# Fitting a nanobody to a bacterial nucleotidyl transferase domain

Carboxylates and hydrophobic side chains ask for different partners. Burying the first means replacing the hydrogen bonds that water supplied, while burying the second calls for a close fit. This site, on a bacterial polymerase nucleotidyl transferase domain-containing protein, presents both to a nanobody.

Target sequence: MAVKTLHTKDEILKLLEENREQIKEFGVSKLGLFGSYAKNEQTEESDMDFLVLFDEGQKNYDNLFHTAEYLESLFGCEVDVLTDKSISSWLKPYIDEHIVYVEFND

Starting binder: QVQLQESGGGLVQAGGSLRLSCAASGTDLSLYVVGWYRQAPGKERELVAGILTRTTTVYADSVKSRFTISRDNAKNTVYLQMNSLKPEDTAVYYCAAVGKGVGYGEYWGQGTQVTVSS

Structure prediction before any mutation:
């Protein structure tokens, strides 16, 4: 029975690595986990927050949408996604403090 | 056309409170990373607070615990509650929105003056 699961940071990173081939199909080169899940401060009301980086030429609306949809299905919770353009130089230090990356390009 | 309008600035004595509003038209602010920034005369613009996602906010160290950023989606408005104001908080405060997704832009309000007297 599927129940909303309150994943830990390490479980999230492991599942991302285990499912890397599907994630790469959307043109994703790197995912950064940030927010409450990256700090292990998540509650049942938390969204899982990702920064999504794409391979050259793969950044488009469909790939971003499918990435978010896939991640929601994989983790069974709501996911919020940002692109690199969303993170200004003013915001970057605050995100960088706790963000954890998984890279998909070898 | 996306437009952001700040309001709620003014003159307040040290220790006082103000609530700034950033009302958006032409788009849904939930699709954006929204931040409050400030700039005092002769100084560079600096981040005050940001809403990055529904549940993730950030604050500059200088305002942490005194200021609170929040969003009311029904009103398409982001707020900055400023408590325990100090003279060094005196600045023009700007709201800015940067799109989360592909094809969204970056927008700035015209600013609202906050003056904190000692």
């Amino acid at each position: 029975m599927a129940v909303k699961t309150l994943h830990t940071k390490d479980e999230i990173l492991k599942l991302l690595e285990e499912n890397r081939e599907q994630i790469k199909e959307f043109g994703v080169s790197k995912l950064g986990l940030f927010g409450s899940y990256a700090k292990n401060e998540q509650t049942e009301e938390s969204d899982m927050d990702f920064l999504v980086l794409f391979d050259e030429g793969q950044k488009n609306y469909d790939n971003l949408f499918h990435t978010a949809e896939y991640l929601e299905s994989l983790f069974g919770c709501e996911v919020d996604v940002l692109t690199d353009k969303s993170i200004s130089s003013w915001l970057k230090p605050y995100i960088d403090e706790h963000i954890v990356y998984v890279e998909f390009n070898d | 056309q996306v437009q952001l309008q700040e309001s709620g600035g003014g003159l307040v004595q040290a220790g006082g409170s103000l609530r700034l509003s950033c009302a958006a038209s032409g788009t849904d602010l939930s699709l954006y990373v929204v931040g409050w920034y400030r700039q005092a005369p002769g100084k560079e613009r600096e981040l005050v607070a940001g809403i990055l996602t529904r549940t993730t906010t950030v604050y500059a160290d200088s305002v942490k615990s005194r200021f609170t950023i929040s969003r009311d989606n029904a009103k398409n408005t982001v707020y900055l509650q400023m408590n325990s104001l100090k003279p060094e908080d005196t600045a023009v405060y700007y709201c800015a929105a940067v799109g989360k997704g592909v094809g969204y832009g970056e927008y700035w309000g015209q600013g609202t003056q906050v003056t904190v007297s000692s």

Numbering runs sequentially along each chain rather than by an antibody scheme. Every structure and effect on binding here comes from computation, not experiment.

Initially, the binder's CDR2 loop meets the acidic target residues D47, D49 and D80. CDR3 lies along target L82, T83 and S86, and the framework covers target W90, L91 and Y94. Each candidate modifies the parent sequence, meaning the best design so far.

## T53H and V98N

T53H with V98N is expected to lower affinity for the target sharply. Binder T53 touches target F34 and hydrogen-bonds to D49. Histidine gives up both and lies against target D47 and D80, perhaps too bulky for the space. Binder N98 still meets target S86, but the framework loses some contact with target W90.

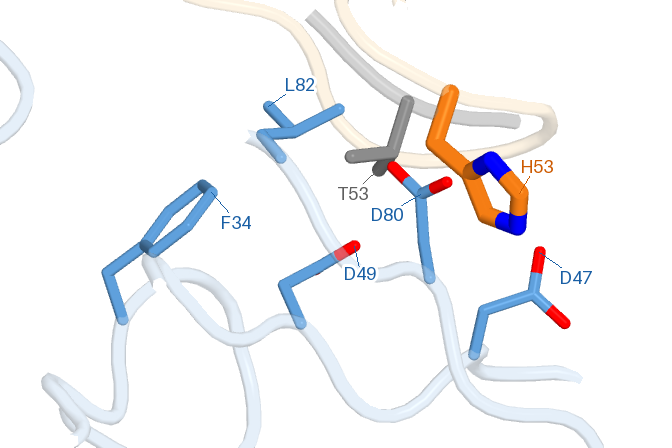
T53H near target F34, D47, D49 and D80, with the old side chain gray, the new one orange and target residues blue. These views use one predicted model apiece and draw its polar contacts as dashes; the text counts only contacts that most of the models share.

## T53I and R54N

The predicted binding call for T53I with R54N is a heavy loss. The model cannot place this binder reliably, so any explanation rests on the parent. Isoleucine lacks the hydroxyl that bonds to target D49, and asparagine lacks the charge that pairs with target D47.

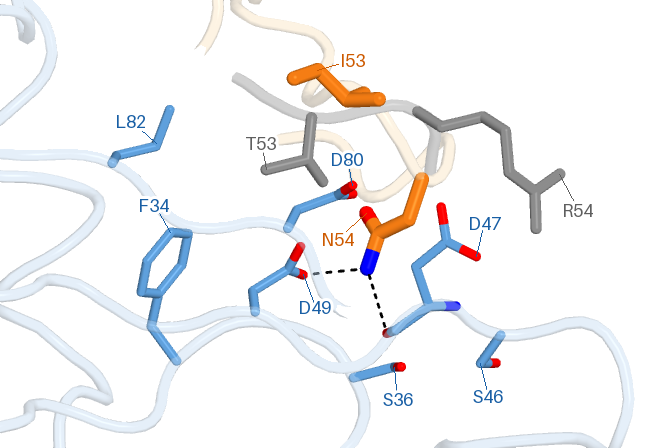
T53I and R54N near target F34, D47, D49 and D80.

## V98Y and V102P

Carrying V98Y and V102P, the binder is predicted to attach more firmly. Tyrosine extends the contact from target S86 to S88, while proline keeps valine's partners, target K59 and N60. Broader coverage or a stiffer CDR3 could be responsible. Both substitutions enter the parent sequence.

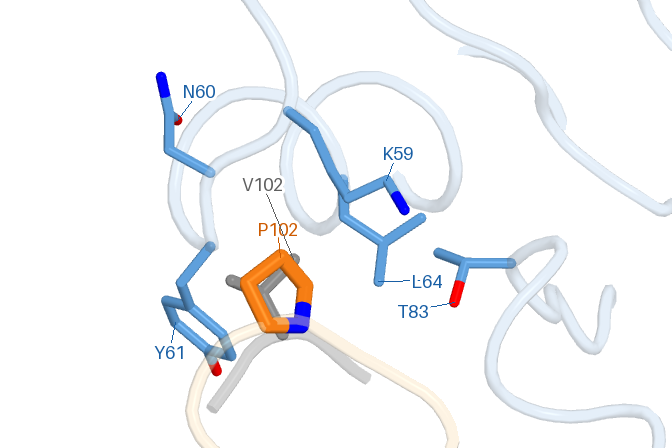
V102P beside target K59, N60 and Y61.

## Y98V, K100T and P102V

Here Y98V, K100T and P102V are examined, and modelled binding is greatly diminished. The valines undo the previous step, giving up the contact of position 98 with target S88. Threonine still touches target L82, but loses lysine's salt bridge to D80 and the backbone hydrogen bonds to T83 and S86, which probably adds to the cost.

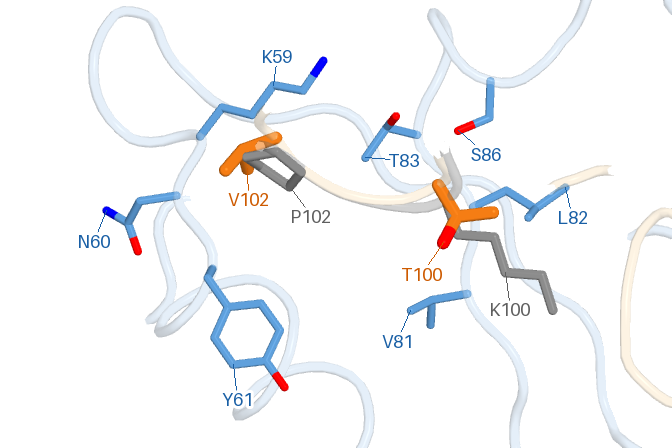
K100T and P102V near target K59, N60, L82, T83 and S86.

## G50S, G99A and Y104K

For the G50S, G99A and Y104K variant, the predicted strength of binding grows. Serine reaches target L91, where glycine made no steady contact. Alanine keeps the backbone bond to target S86 and may restrain the loop, in which binder G101 now bonds to target T83 and binder P102 reaches target Y61. Position 104 makes no lasting contact before or after. All three are carried forward, with the credit unassigned.

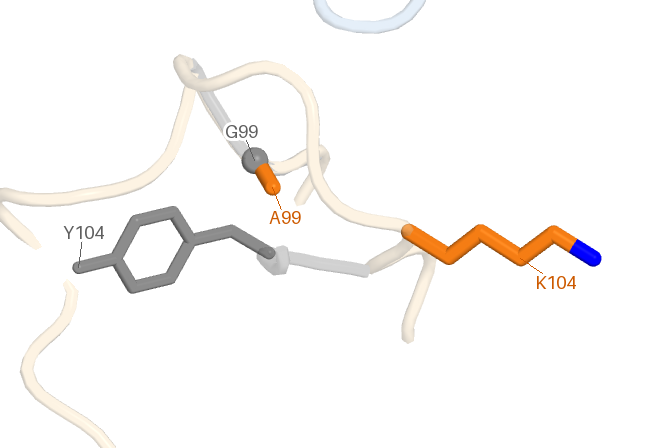
G99A and Y104K, with no target residue close enough to be drawn.

## S50D and Y98F

If S50D and Y98F are introduced, the computed verdict for binding is impairment. Both positions keep their partners, so the contacts alone do not explain it. Plausibly, aspartate pays to shed water beside hydrophobic target L91, though the missing tyrosine hydroxyl could also matter.

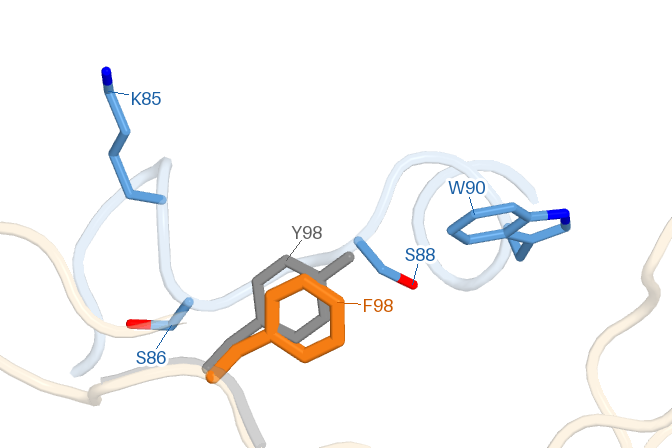
Y98F beside target K85, S86, S88 and W90.

## Y98L and A99L

Y98L with A99L is expected to leave affinity about intact. Binder L98 covers target S86 and S88 as tyrosine does, and the bond from position 99 to target S86 survives because it uses the backbone. An aromatic ring therefore seems dispensable at 98, at least in this pairing. The parent sequence stays.

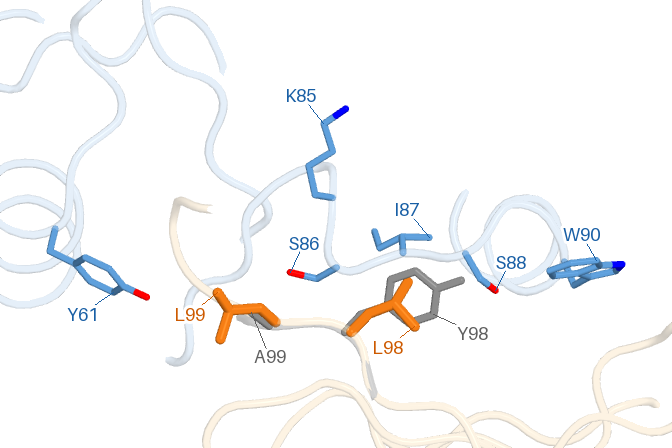
Y98L and A99L near target Y61, S86 and S88.

## K100R, G101N and P102D

The predicted call for K100R, G101N and P102D is a loss. Arginine forms a salt bridge with target D80, but the backbone bonds from positions 100 and 101 to target T83 disappear. Asparagine instead touches target Y61. Aspartate only grazes target K59, where proline rested against K59, N60 and Y61. Complementary charges apparently cannot make up for a poorer loop fit.

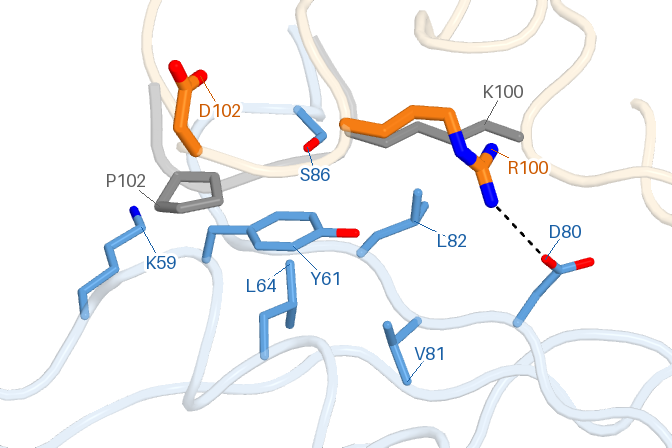
K100R and P102D near target K59, Y61, D80 and L82.

## Y98R and G101Y

With Y98R and G101Y, the binder is predicted to attach less firmly. Arginine adds a hydrogen bond to the backbone of target K85, and tyrosine reaches target Y61 and L64. However, binder positions 100 and 101 again lose their backbone bonds to target T83. Glycine may permit a close approach that larger residues prevent.

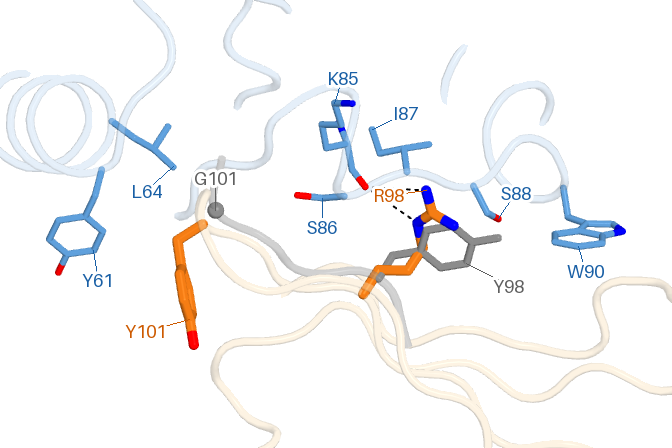
Y98R and G101Y near target Y61, L64, K85, S86 and S88.

## T53S and G103Y

T53S and G103Y together enhance modelled binding. Serine leaves target F34 and shifts the hydrogen bond from D49 to D47, which also gains bonds from binder R54 and T55. Losing a methyl group may let CDR2 settle around that carboxylate. Tyrosine meets target Y61, adding aromatic contact where glycine had no steady partner. Although binder K100 loses its bonds to target T83, both substitutions join the parent sequence.

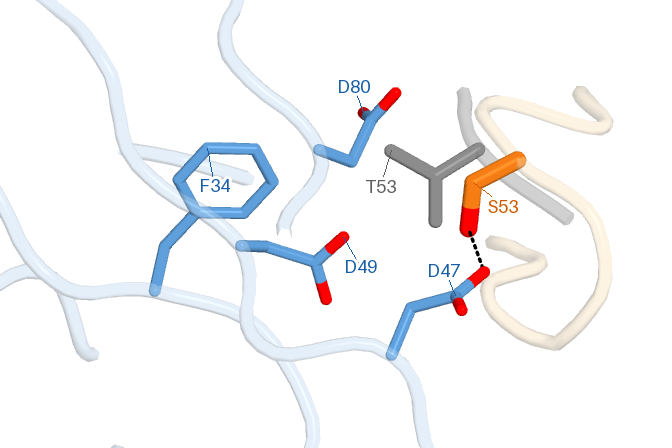
T53S among target F34, D47, D49 and D80.

## V33N and Y103T

For the V33N and Y103T variant, predicted binding strength shrinks. Asparagine gains a hydrogen bond to the backbone of target S86, but puts a polar amide against target L82 in place of valine's hydrocarbon. Threonine scarcely reaches target Y61. Either loss of hydrophobic contact could outweigh the new bond.

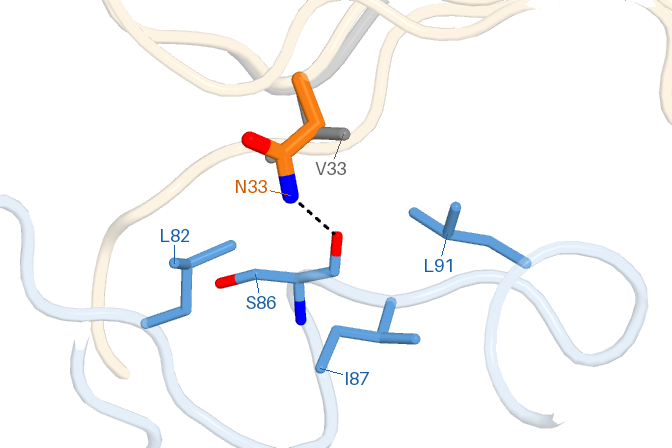
V33N near target L82, S86, I87 and L91.

## R54T and P102Y

With R54T and P102Y, the computed verdict is impairment. Threonine keeps the backbone bond to target D47, but loses arginine's salt bridges to D47 and E78 and its bond to the E45 backbone. Tyrosine trades target K59 for L64 and may crowd its neighbors, since binder G101 releases target T83 and binder Y103 leaves target Y61.

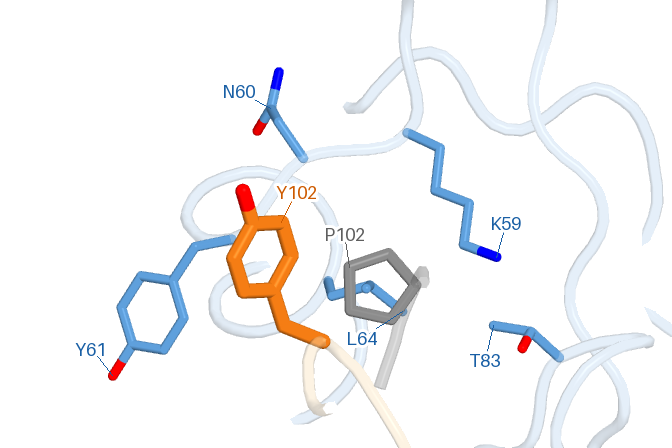
P102Y near target K59, N60, Y61 and L64.

## T56K and G101S

T56K with G101S is expected to lower affinity substantially. Lysine might seem suited to an acidic patch, yet it loses threonine's hydrogen bond to target D49 and lies against G35, near the like charge of target K39. Serine only brushes target Y61, L64 and T83, without glycine's backbone bond.

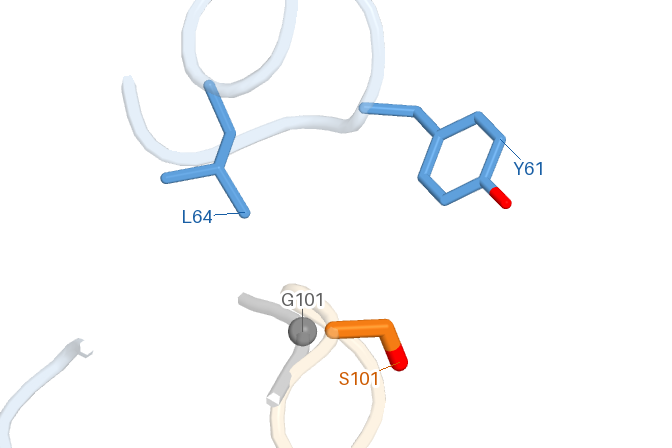
G101S beside target Y61 and L64.

## K100T, P102V and Y103D

The predicted call for K100T, P102V and Y103D is a loss. Threonine retains target L82 but cannot form the salt bridge to D80, and aspartate abandons target Y61. Valine keeps proline's partners and adds target L64, evidently without compensating.

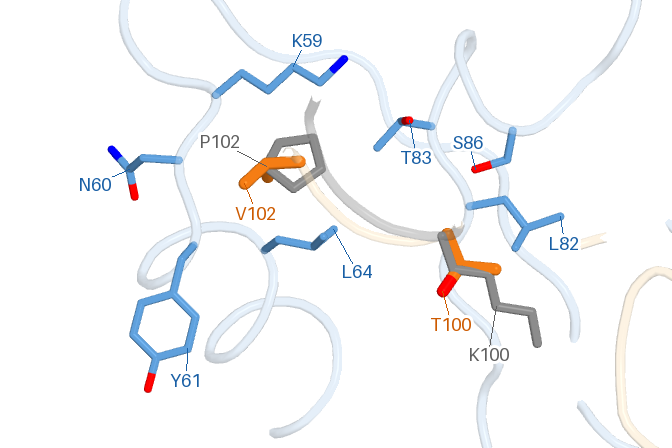
K100T and P102V near target K59, N60, Y61, L64 and L82.

## S53G, Y98D and G101E

Carrying S53G, Y98D and G101E, the binder should attach less firmly, according to the model. Glycine removes the hydroxyl bonded to target D47, and binder T55 also loses a bond there, suggesting that smallness alone is insufficient at 53. Aspartate gives up target S88, while glutamate exchanges the bond to target T83 for contact with Y61.

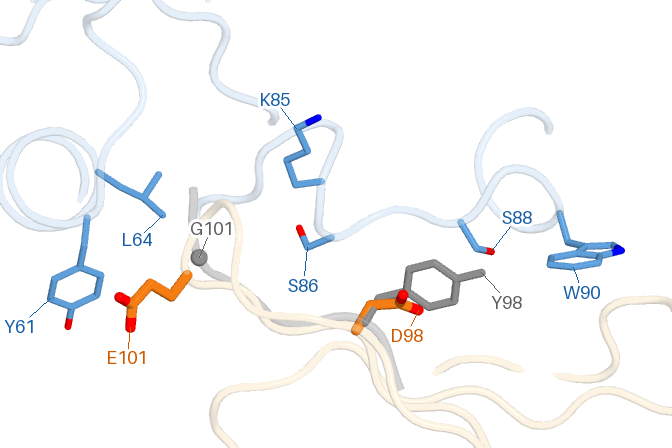
Y98D and G101E near target Y61, L64, S86 and S88.

## S50P and Y98E

S50P with Y98E greatly diminishes modelled binding. Proline still touches target L91 but may distort the binder's strand. Glutamate bonds to the backbone of target S88 while leaving S86. The disturbance spreads to the framework, where binder Y37 and R45 lose hydrogen bonds to target S88 and W90, respectively.

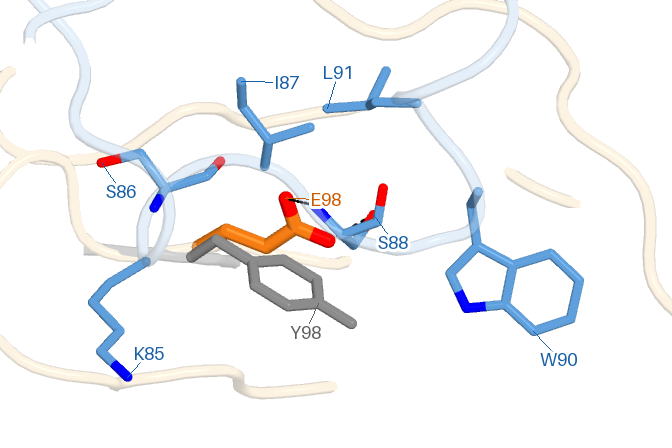
Y98E near target S86, S88, W90 and L91.

## S50L and Y98H

For the S50L and Y98H variant, predicted binding strength shrinks drastically. No dependable complex emerges, so the new contacts are unknown. Leucine may overfill the space beside target L91, but histidine's effect at target S86 and S88 cannot be separated from it.

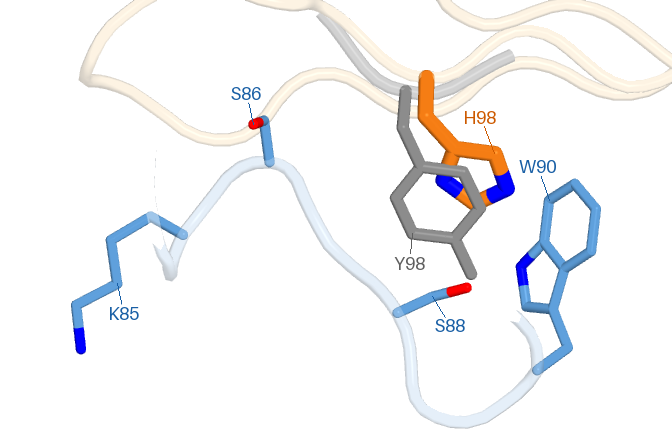
Y98H beside target K85, S86, S88 and W90.

## L52K and P102V

If L52K and P102V are introduced, the computed verdict is severe impairment, with the binder's placement left uncertain. In the parent, binder L52 nestles against target F34 and L91, an unfavorable setting for a charge. Lysine is the likelier cause, since earlier binders with V102 still dock, though neither substitution is isolated.

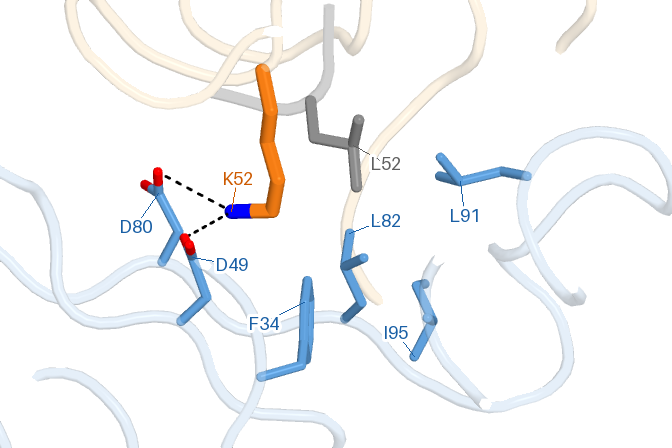
L52K near target F34, L82, L91 and I95.

## The resulting design

The best design carries G50S, T53S, V98Y, G99A, V102P, G103Y and Y104K. Its interface is modelled with confidence, and it is predicted to bind far better than the starting nanobody.

Final binder: QVQLQESGGGLVQAGGSLRLSCAASGTDLSLYVVGWYRQAPGKERELVASILSRTTTVYADSVKSRFTISRDNAKNTVYLQMNSLKPEDTAVYYCAAYAKGPYKGEYWGQGTQVTVSS

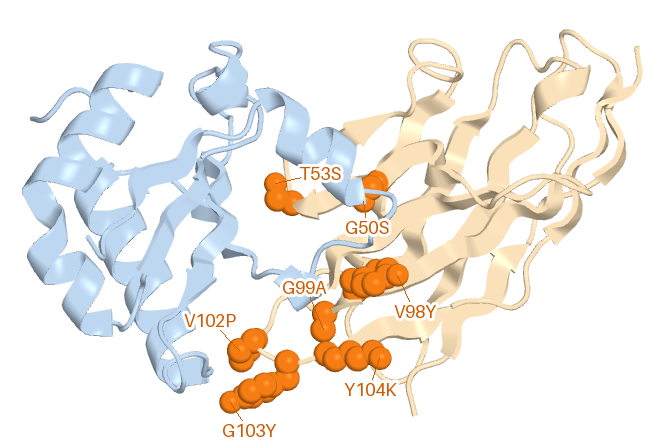
The whole final complex, with the target pale blue, the binder pale orange and side chains that differ from the start as orange spheres.

## What this target wants

Because the substitutions come in groups, preferences at single positions are inferences. At the acidic patch, the predictions favor small hydroxyl side chains at binder positions 53, 55 and 56, facing target D47 and D49. They also favor binder R54 for target D47 and E78, and binder K100 for target D80.

On the hydrophobic surface, they favor binder V33 against target L82, binder L52 against target F34 and L91, and a small serine at 50. Binder framework residues Y37, R45, L47 and W108 surround target W90, with binder V58 covering target L91 and Y94.

In CDR3, they favor a large uncharged residue such as tyrosine or leucine at 98, backbone bonds from 99 and glycine 101 to target S86 and T83, and proline 102 and tyrosine 103 against target Y61.

They disfavor bulk at binder positions 50 and 53, any side chain at 101, charge at 50, 52 or 98, and lysine at 56. New contacts that come at the expense of the existing hydrogen bonds often fail to improve predicted binding.